The antibody Fv studied here covers a patch of the toxin CcdB built from short strands and their neighbouring loops, where small hydrophobic residues and glycines lie among charged side chains.

Target sequence: MAHLDVFRNPDATTASVIPYVVDVQSELLADLPTHVVIPLAYPEAIETPILRLNPKVGVGDTALVVLTQDMASVSNRLLRHPVANLSPQRDEILAALDFLFTGF

Starting design: VH: EVTLKESGPALVKPTQTLTLTCTFSGFSVSSESFGAGWIRQPPGKALEWLANIGAFDVISYNPSLKNRLTISKDTSKNQVVLTMTNMDPVDTATYYCARTRYFTFAVWGQGTMVTVSS VL: DIQMTQSPSSLSASVGDRVTITCLASEDIFGYLAWYQQKPGKAPKLLIYAASSLESGVPSRFSGSGSGTDYTLTISSLQPEDFATYYCQQYYSFYLTFGGGTKVEIK

Predicted starting complex, target first:
């Protein structure tokens, strides 16, 4: 399990609008029983994305919006078989987290 | 109509680096819906996935080969490029590029045969 | 890694036969499975995605079924153009894996 691994949304009730989650837990903390994840939503499901807070990322051939403000804790048992890794967009994701927490 | 064509050397010596290109026609590699992959097939053997690349340069590699593979886009030429280092005779295969759809391979090139021998 | 075990490795059949090919995943892949057809000297062609969804332009005699770890491709009435090698592929994980293939030959 690696930092910024993307997984299919384990919550079937939201998966039609939020197909994936990204694991933002650092690798140093990967052994913790829960990981912090951020939802990746279809752009059409988001009416007014907030610049810097909600960057656009790609999973395969699908563009998605990072819903940084909607982060959640999930059991690491639900995070199996990643479908992508967002390391090429790491700086954008980290900037969104900085913006969420500090406003900068 | 989307078509793909692989190009590269037919013969490579052991230890050399293989570079293959995949030229897209009818679709832009700059599209936000872009996805491509490389698959190889040794003569008479099964398909083996090598690598995928998406619109935002989100990349995945076959874990058994990841230290030898680099995949990239050249948007100026509308191409996807695969580099494979330290070639060995066991790497002799037909190499296919394909346009992905949701991690399936929806459109394939014709393939290019690469023979690795001294 | 999710391993895909495909069976049989080959089979012989006559035109008009019902043909069944199976693919076993080493763990649950939740229906994220595709089937491909490959004729000699040609690139593979996508037949079925999402275990049971027929790709556009593929004849309705092809069907896919299954869930969990067990998946099946069925050709309801084999035609002369269906003699080929068939591959399954899981895409539940980004470490994509193919089955070993099933060669369908003329009896």
């Amino acid at each position: 399990m690696a930092h910024l691994d993307v997984f299919r949304n384990p919550d079937a009730t939201t998966a039609s609008v939020i197909p994936y989650v990204v694991d933002v837990q650092s690798e140093l903390l990967a052994d913790l029983p829960t990981h912090v994840v951020i939802p990746l939503a279809y752009p059409e499901a988001i009416e007014t994305p907030i610049l810097r807070l909600n960057p656009k990322v790609g999973v395969g051939d699908t563009a998605l919006v990072v819903l940084t403000q909607d982060m959640a804790s999930v059991s690491n048992r639900l995070l199996r078989h990643p479908v992508a890794n967002l390391s090429p967009q790491r700086d954008e994701i980290l900037a969104a987290l900085d913006f969420l927490f500090t406003g900068f | 109509e989307v078509t793909l064509k692989e190009s590269g050397p037919a013969l490579v010596k052991p230890t050399q680096t293989l570079t293959l290109t995949c030229t897209f026609s009818g679709f832009s590699v700059s599209s936000e819906s872009f996805g491509a992959g490389w698959i190889r097939q040794p003569p008479g053997k099964a398909l083996e996935w090598l690598a995928n690349i998406g619109a935002f340069d989100v990349i995945s590699y076959n874990p058994s080969l990841k230290n030898r593979l680099t995949i990239s886009k050249d948007t100026s030429k509308n191409q996807v490029v695969l580099t494979m280092t330290n070639m060995d005779p066991v790497d002799t295969a037909t190499y296919y590029c394909a346009r992905t759809r949701y991690f399936t391979f929806a459109v394939w090139g014709q393939g290019t045969m690469v023979t690795v021998s001294s | 890694d999710i391993q895909m075990t495909q069976s049989p490795s080959s089979l012989s059949a006559s035109v008009g036969d019902r043909v069944t090919i199976t693919c076993l995943a080493s763990e649950d892949i939740f229906g994220y499975l595709a089937w491909y057809q490959q004729k000699p000297g040609k690139a593979p062609k996508l037949l079925i995605y999402a275990a049971s969804s027929l790709e556009s332009g593929v004849p309705s005699r092809f069907s896919g079924s299954g869930s969990g770890t067990d998946y099946t491709l069925t050709i309801s009435s084999l035609q002369p153009e269906d003699f080929a090698t068939y591959y399954c592929q899981q895409y539940y994980s980004f470490y994509l894996t193919f089955g070993g293939g099933t060669k369908v030959e003329i009896k």

Numbering is sequential along each chain. Antibody residues carry the prefix VH or VL, and unprefixed residues belong to CcdB. Every structure and change in binding described here is a prediction, with no measurement behind it. Each round mutates the best design so far, called the parent.

## Round 1: VH D57S and VH Y102F

Problem: VH D57 grazes P88, and VH Y102 makes a backbone hydrogen bond with D61. What follows from removing a charge and a hydroxyl together?

Solution: Predicted binding is weaker, and the parent stays. The variant has no reliable pose, and neither mutation can be blamed alone.

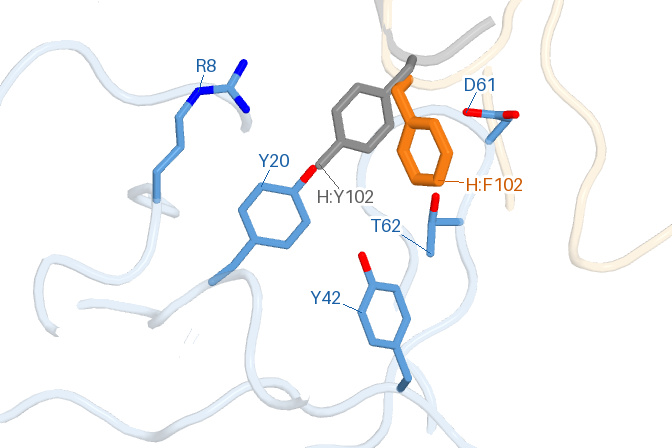
VH Y102F near R8, Y20 and D61, with the old side chain gray, the new one orange and target residues blue. Throughout, dashed lines are the polar contacts of just the one model drawn; a bond that most other predictions lack is treated as absent in the text.

## Round 2: VH V58P

Problem: VH V58, in CDR-H2, lightly contacts G58, A84 to L86, P88 and Q89. How does proline fare here?

Solution: It underperforms badly in silico and cannot be placed with confidence. Proline restricts the backbone and lacks an amide hydrogen, so it may distort the loop.

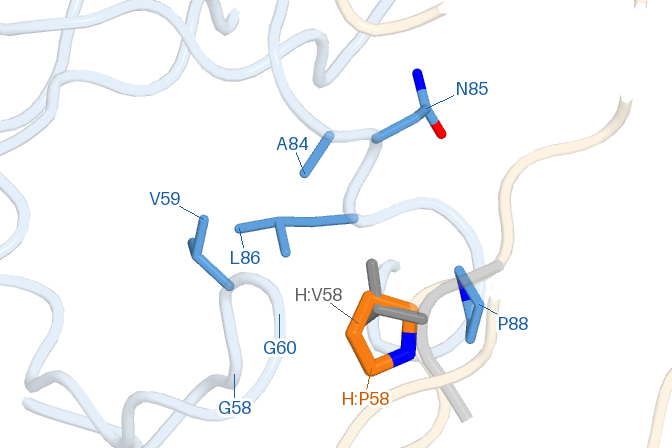
VH V58P beside G58, A84, N85 and P88.

## Round 3: VL E27Y

Problem: VL E27, in CDR-L1, forms a salt bridge with R80, and both hydrogen-bonds to and rests against H81. What does tyrosine do in its place?

Solution: The mutation is expected to reduce affinity sharply. Its contacts are uncertain, but a neutral ring cannot keep the salt bridge, which is a likely cause.

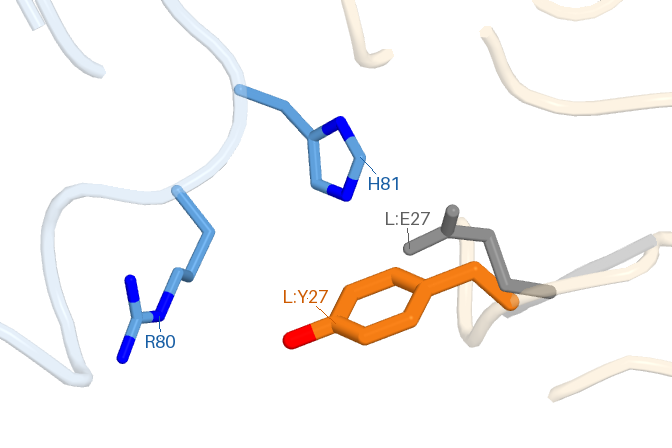
VL E27Y beside R80 and H81.

## Round 4: VH F56V and VL F94I

Problem: VH F56 lies against K56, V57, G58, A63 and Q89. VL F94 covers P82 to A84 and shares a main-chain hydrogen bond with P82. What if both rings become branched aliphatic groups?

Solution: Predicted binding is far weaker, with no dependable pose. Smaller side chains may leave these patches poorly covered, though the two effects cannot be separated.

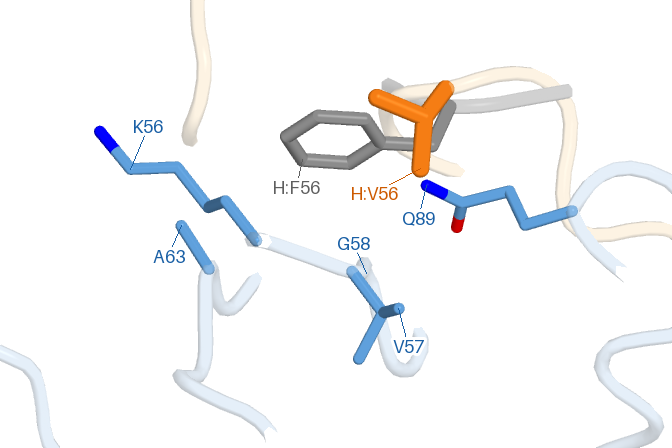
VH F56V, overlaid on the parent's pose, with K56, V57, G58, A63 and Q89.

## Round 5: VH G35R

Problem: VH G35, in CDR-H1, just reaches D61. How does an arginine near that acid affect the design?

Solution: The modelled interface deteriorates severely, and no trustworthy pose emerges. Despite its complementary charge, arginine is probably too large for the space.

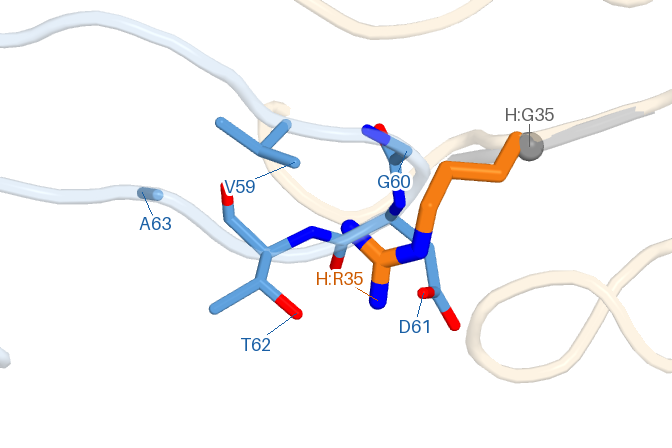
VH G35R, overlaid on the parent's pose, with V59 to A63.

## Round 6: VL Y32E

Problem: VL Y32, in CDR-L1, leans on R8. What comes of trading its ring for a negative charge?

Solution: Against this parent, the variant underperforms heavily in silico. Glutamate could pair with arginine, but there is no reliable pose to show it. The design may depend on the ring's packing at this stage.

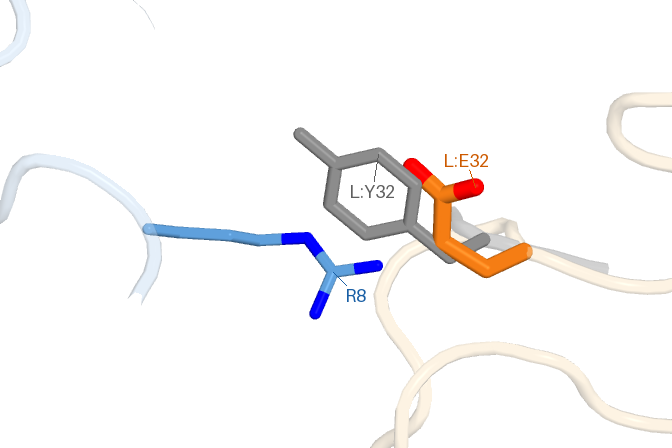
VL Y32E next to R8.

## Round 7: VH A55R and VH Y102E

Problem: VH A55 sits lightly against G60, while VH Y102 has its backbone hydrogen bond with D61. What happens when both become charged?

Solution: The pair is expected to reduce affinity greatly, and the new contacts are unresolved. Crowding near G60 is one possibility, but neither mutation is tested alone.

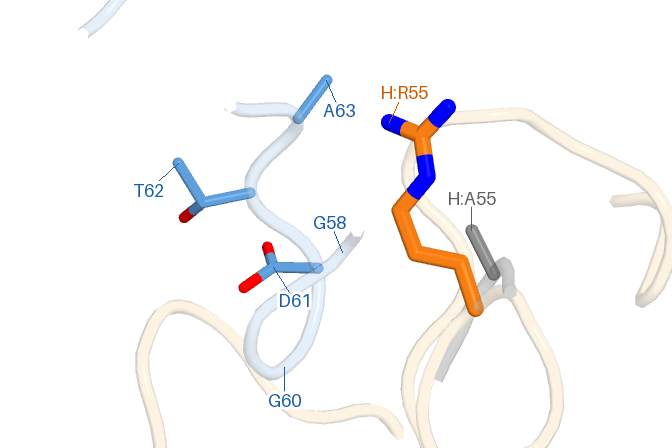
VH A55R near G58, G60 and D61.

## Round 8: VH F34N

Problem: VH F34, in CDR-H1, only brushes G60 and D61. Does a smaller, polar residue make a difference?

Solution: Predicted binding is much weaker, and the starting design remains the parent. No pose is reliable, and such light contacts do not explain the loss. The ring may support the loop's shape.

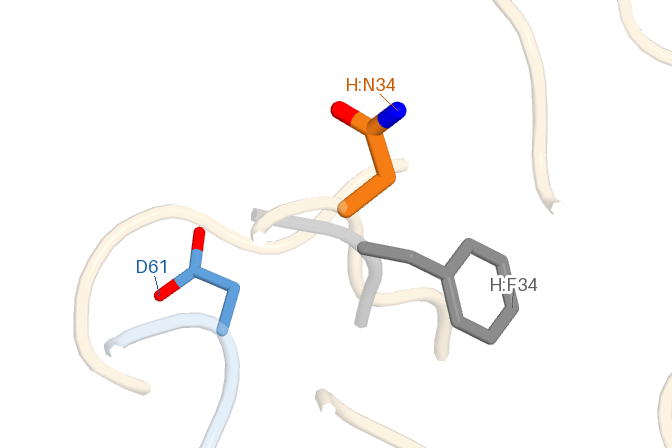
VH F34N near D61.

## Round 9: VL F94M

Problem: VL F94, in CDR-L3, spans P82, V83 and A84, with its main chain bonded to that of P82. How does flexible methionine compare?

Solution: The modelled interface improves greatly, and VL F94M is carried forward. Methionine keeps the same partners and hydrogen bond, so these do not explain the gain. Its unbranched chain may fit the surface more closely.

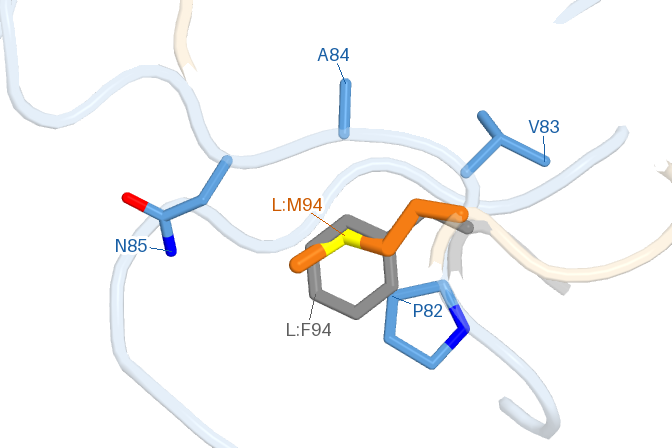
VL F94M against P82 to N85.

## Round 10: VL M94V

Problem: VL M94 now holds those contacts with P82 to A84. What does shorter, branched valine do?

Solution: It falls far behind in silico, so methionine stays. Valine keeps the hydrogen bond and touches P82 and V83 but loses A84, while VH F103 gains contact with V83. Reach probably matters here, as well as hydrophobicity.

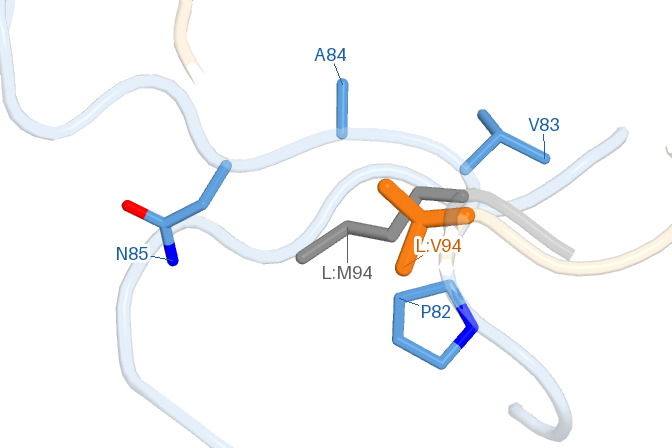
VL M94V against P82 to N85.

## Round 11: VH Y102D

Problem: VH Y102, in CDR-H3, engages D61 through a backbone hydrogen bond. What is the effect of aspartate, introduced alone?

Solution: It is expected to enhance affinity and joins the parent. The hydrogen bond persists, VH F103 picks up V83, and VH V58 loses its packing against L86. Aspartate gains no partner itself, so the benefit may come from a small shift in how the loops sit.

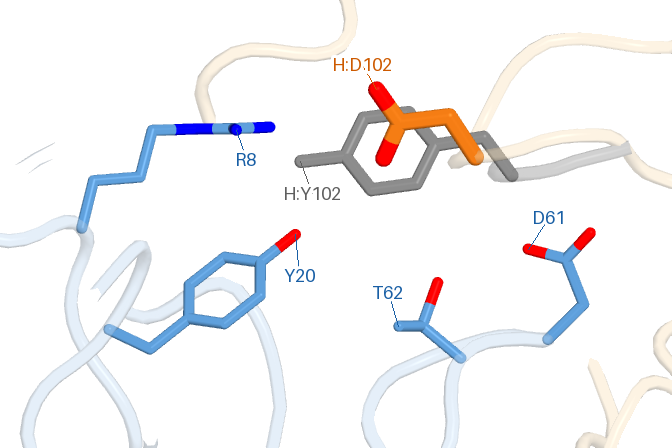
VH Y102D near R8, Y20, D61 and T62.

## Round 12: VH G35A and VH G54N

Problem: VH G35 skims D61, and VH G54, in CDR-H2, skims G60. What happens when both glycines acquire side chains?

Solution: Predicted binding is stronger, and both mutations are kept. VH A35 nestles against G60 and D61, and VH N54 hydrogen-bonds to the backbone of G58 and G60. VH E32 adds packing with K56, while VH A55 loses a main-chain bond to G60. Target glycines leave their backbone accessible, which probably suits compact side chains, although the credit belongs to the pair.

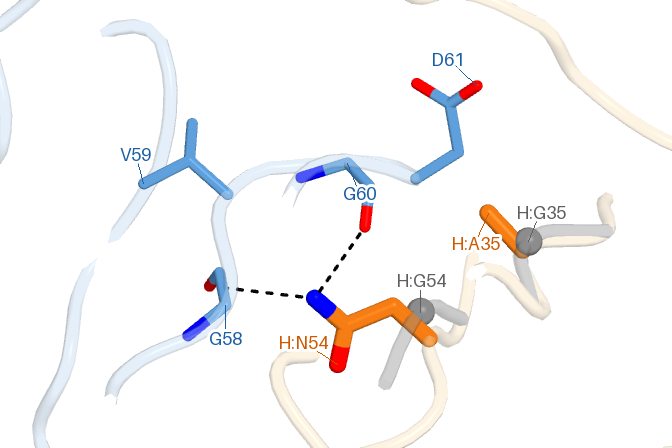
VH G54N and VH G35A beside G58 to D61.

## Round 13: VL Y92S

Problem: VL Y92, in CDR-L3, touches R8 and H81 and makes a backbone hydrogen bond with R8. How does serine compare?

Solution: Predicted binding is essentially unchanged, and the parent stays. Serine loses the packing on R8 but keeps the backbone bond and the H81 contact. A new hydrogen bond to H81, along with VL F30 settling against that histidine, may compensate.

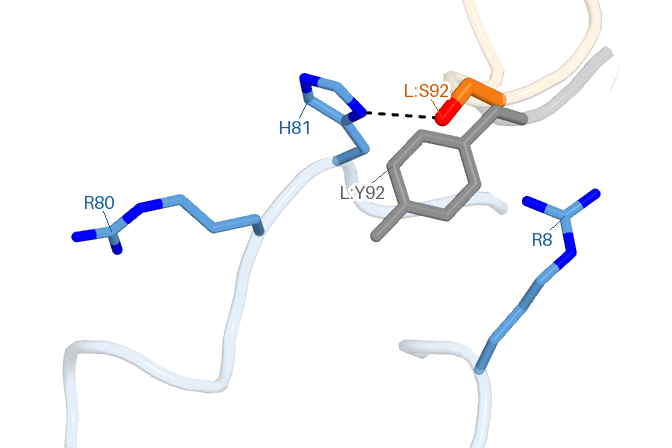
VL Y92S with R8, R80 and H81.

## Round 14: VL Y32E

Problem: VL Y32 still rests on R8, but the parent has changed since round 6. What does glutamate do now?

Solution: The variant performs about as well as the parent in silico and is not adopted. Glutamate lies against R8 and forms a salt bridge with it, while VL Y92 loses its backbone bond to R8. These changes may cancel, and gains elsewhere may have made the ring less necessary.

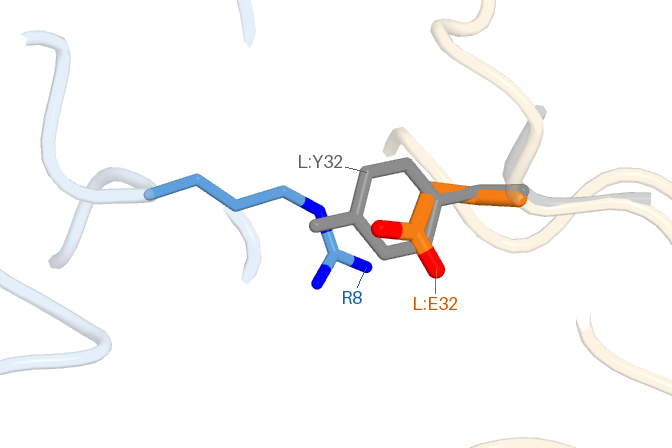
VL Y32E next to R8.

## Round 15: VL Y92T

Problem: VL Y92 retains its packing with R8 and H81 and its backbone bond with R8. What does threonine change?

Solution: Expected affinity holds about level, and tyrosine stays. Threonine touches only H81, and VL E27 loses its packing there. These lost contacts apparently contribute little in this parent.

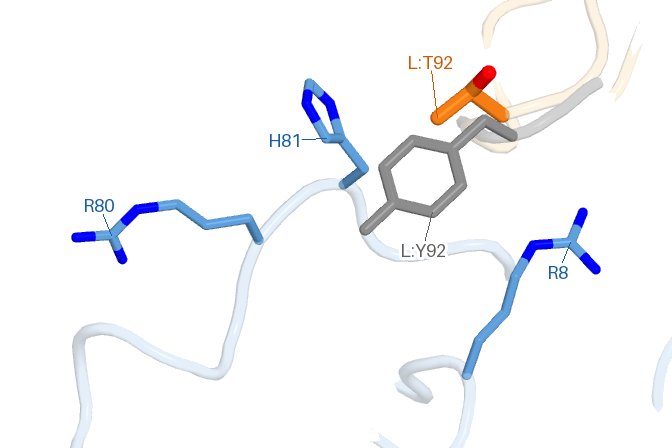
VL Y92T with R8, R80 and H81.

## What the predictions favor

The best design overall combines VH G35A, VH G54N, VH Y102D and VL F94M. It far outperforms the starting design in silico, and its interface is modelled with confidence.

Final design: VH: EVTLKESGPALVKPTQTLTLTCTFSGFSVSSESFAAGWIRQPPGKALEWLANINAFDVISYNPSLKNRLTISKDTSKNQVVLTMTNMDPVDTATYYCARTRDFTFAVWGQGTMVTVSS VL: DIQMTQSPSSLSASVGDRVTITCLASEDIFGYLAWYQQKPGKAPKLLIYAASSLESGVPSRFSGSGSGTDYTLTISSLQPEDFATYYCQQYYSMYLTFGGGTKVEIK

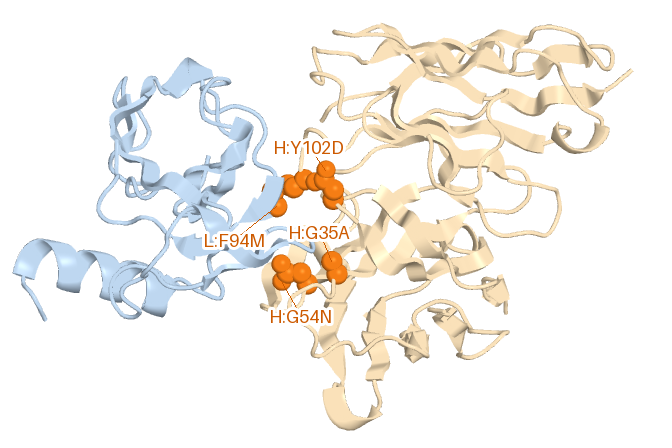
The final complex, with CcdB pale blue, the antibody pale orange and side chains that differ from the start as orange spheres.

On VH, the predictions favor a close fit to the target stretch from K56 to A63. Acidic VH E32 pairs with K56, while aromatic VH F56 and VH F103 supply packing. Small VH A35 and hydrogen-bonding VH N54 are favored together against G58 to D61. Aspartate is preferred to tyrosine at VH 102, and phenylalanine to asparagine at VH 34.

On VL, they favor a long, flexible hydrophobic residue at VL 94, where methionine covers P82 to A84, and glutamate at VL 27, facing R80 and H81. The region around R8 is more tolerant in the final design, accepting glutamate at VL 32 or a small hydroxyl-bearing residue at VL 92 without predicted gain.

The predictions argue against arginine at VH 35, proline at VH 58, tyrosine at VL 27 and valine at VL 94. VH F56V, VH A55R and their partner mutations also deserve caution, as does VH D57S with VH Y102F, though these are judged only in pairs.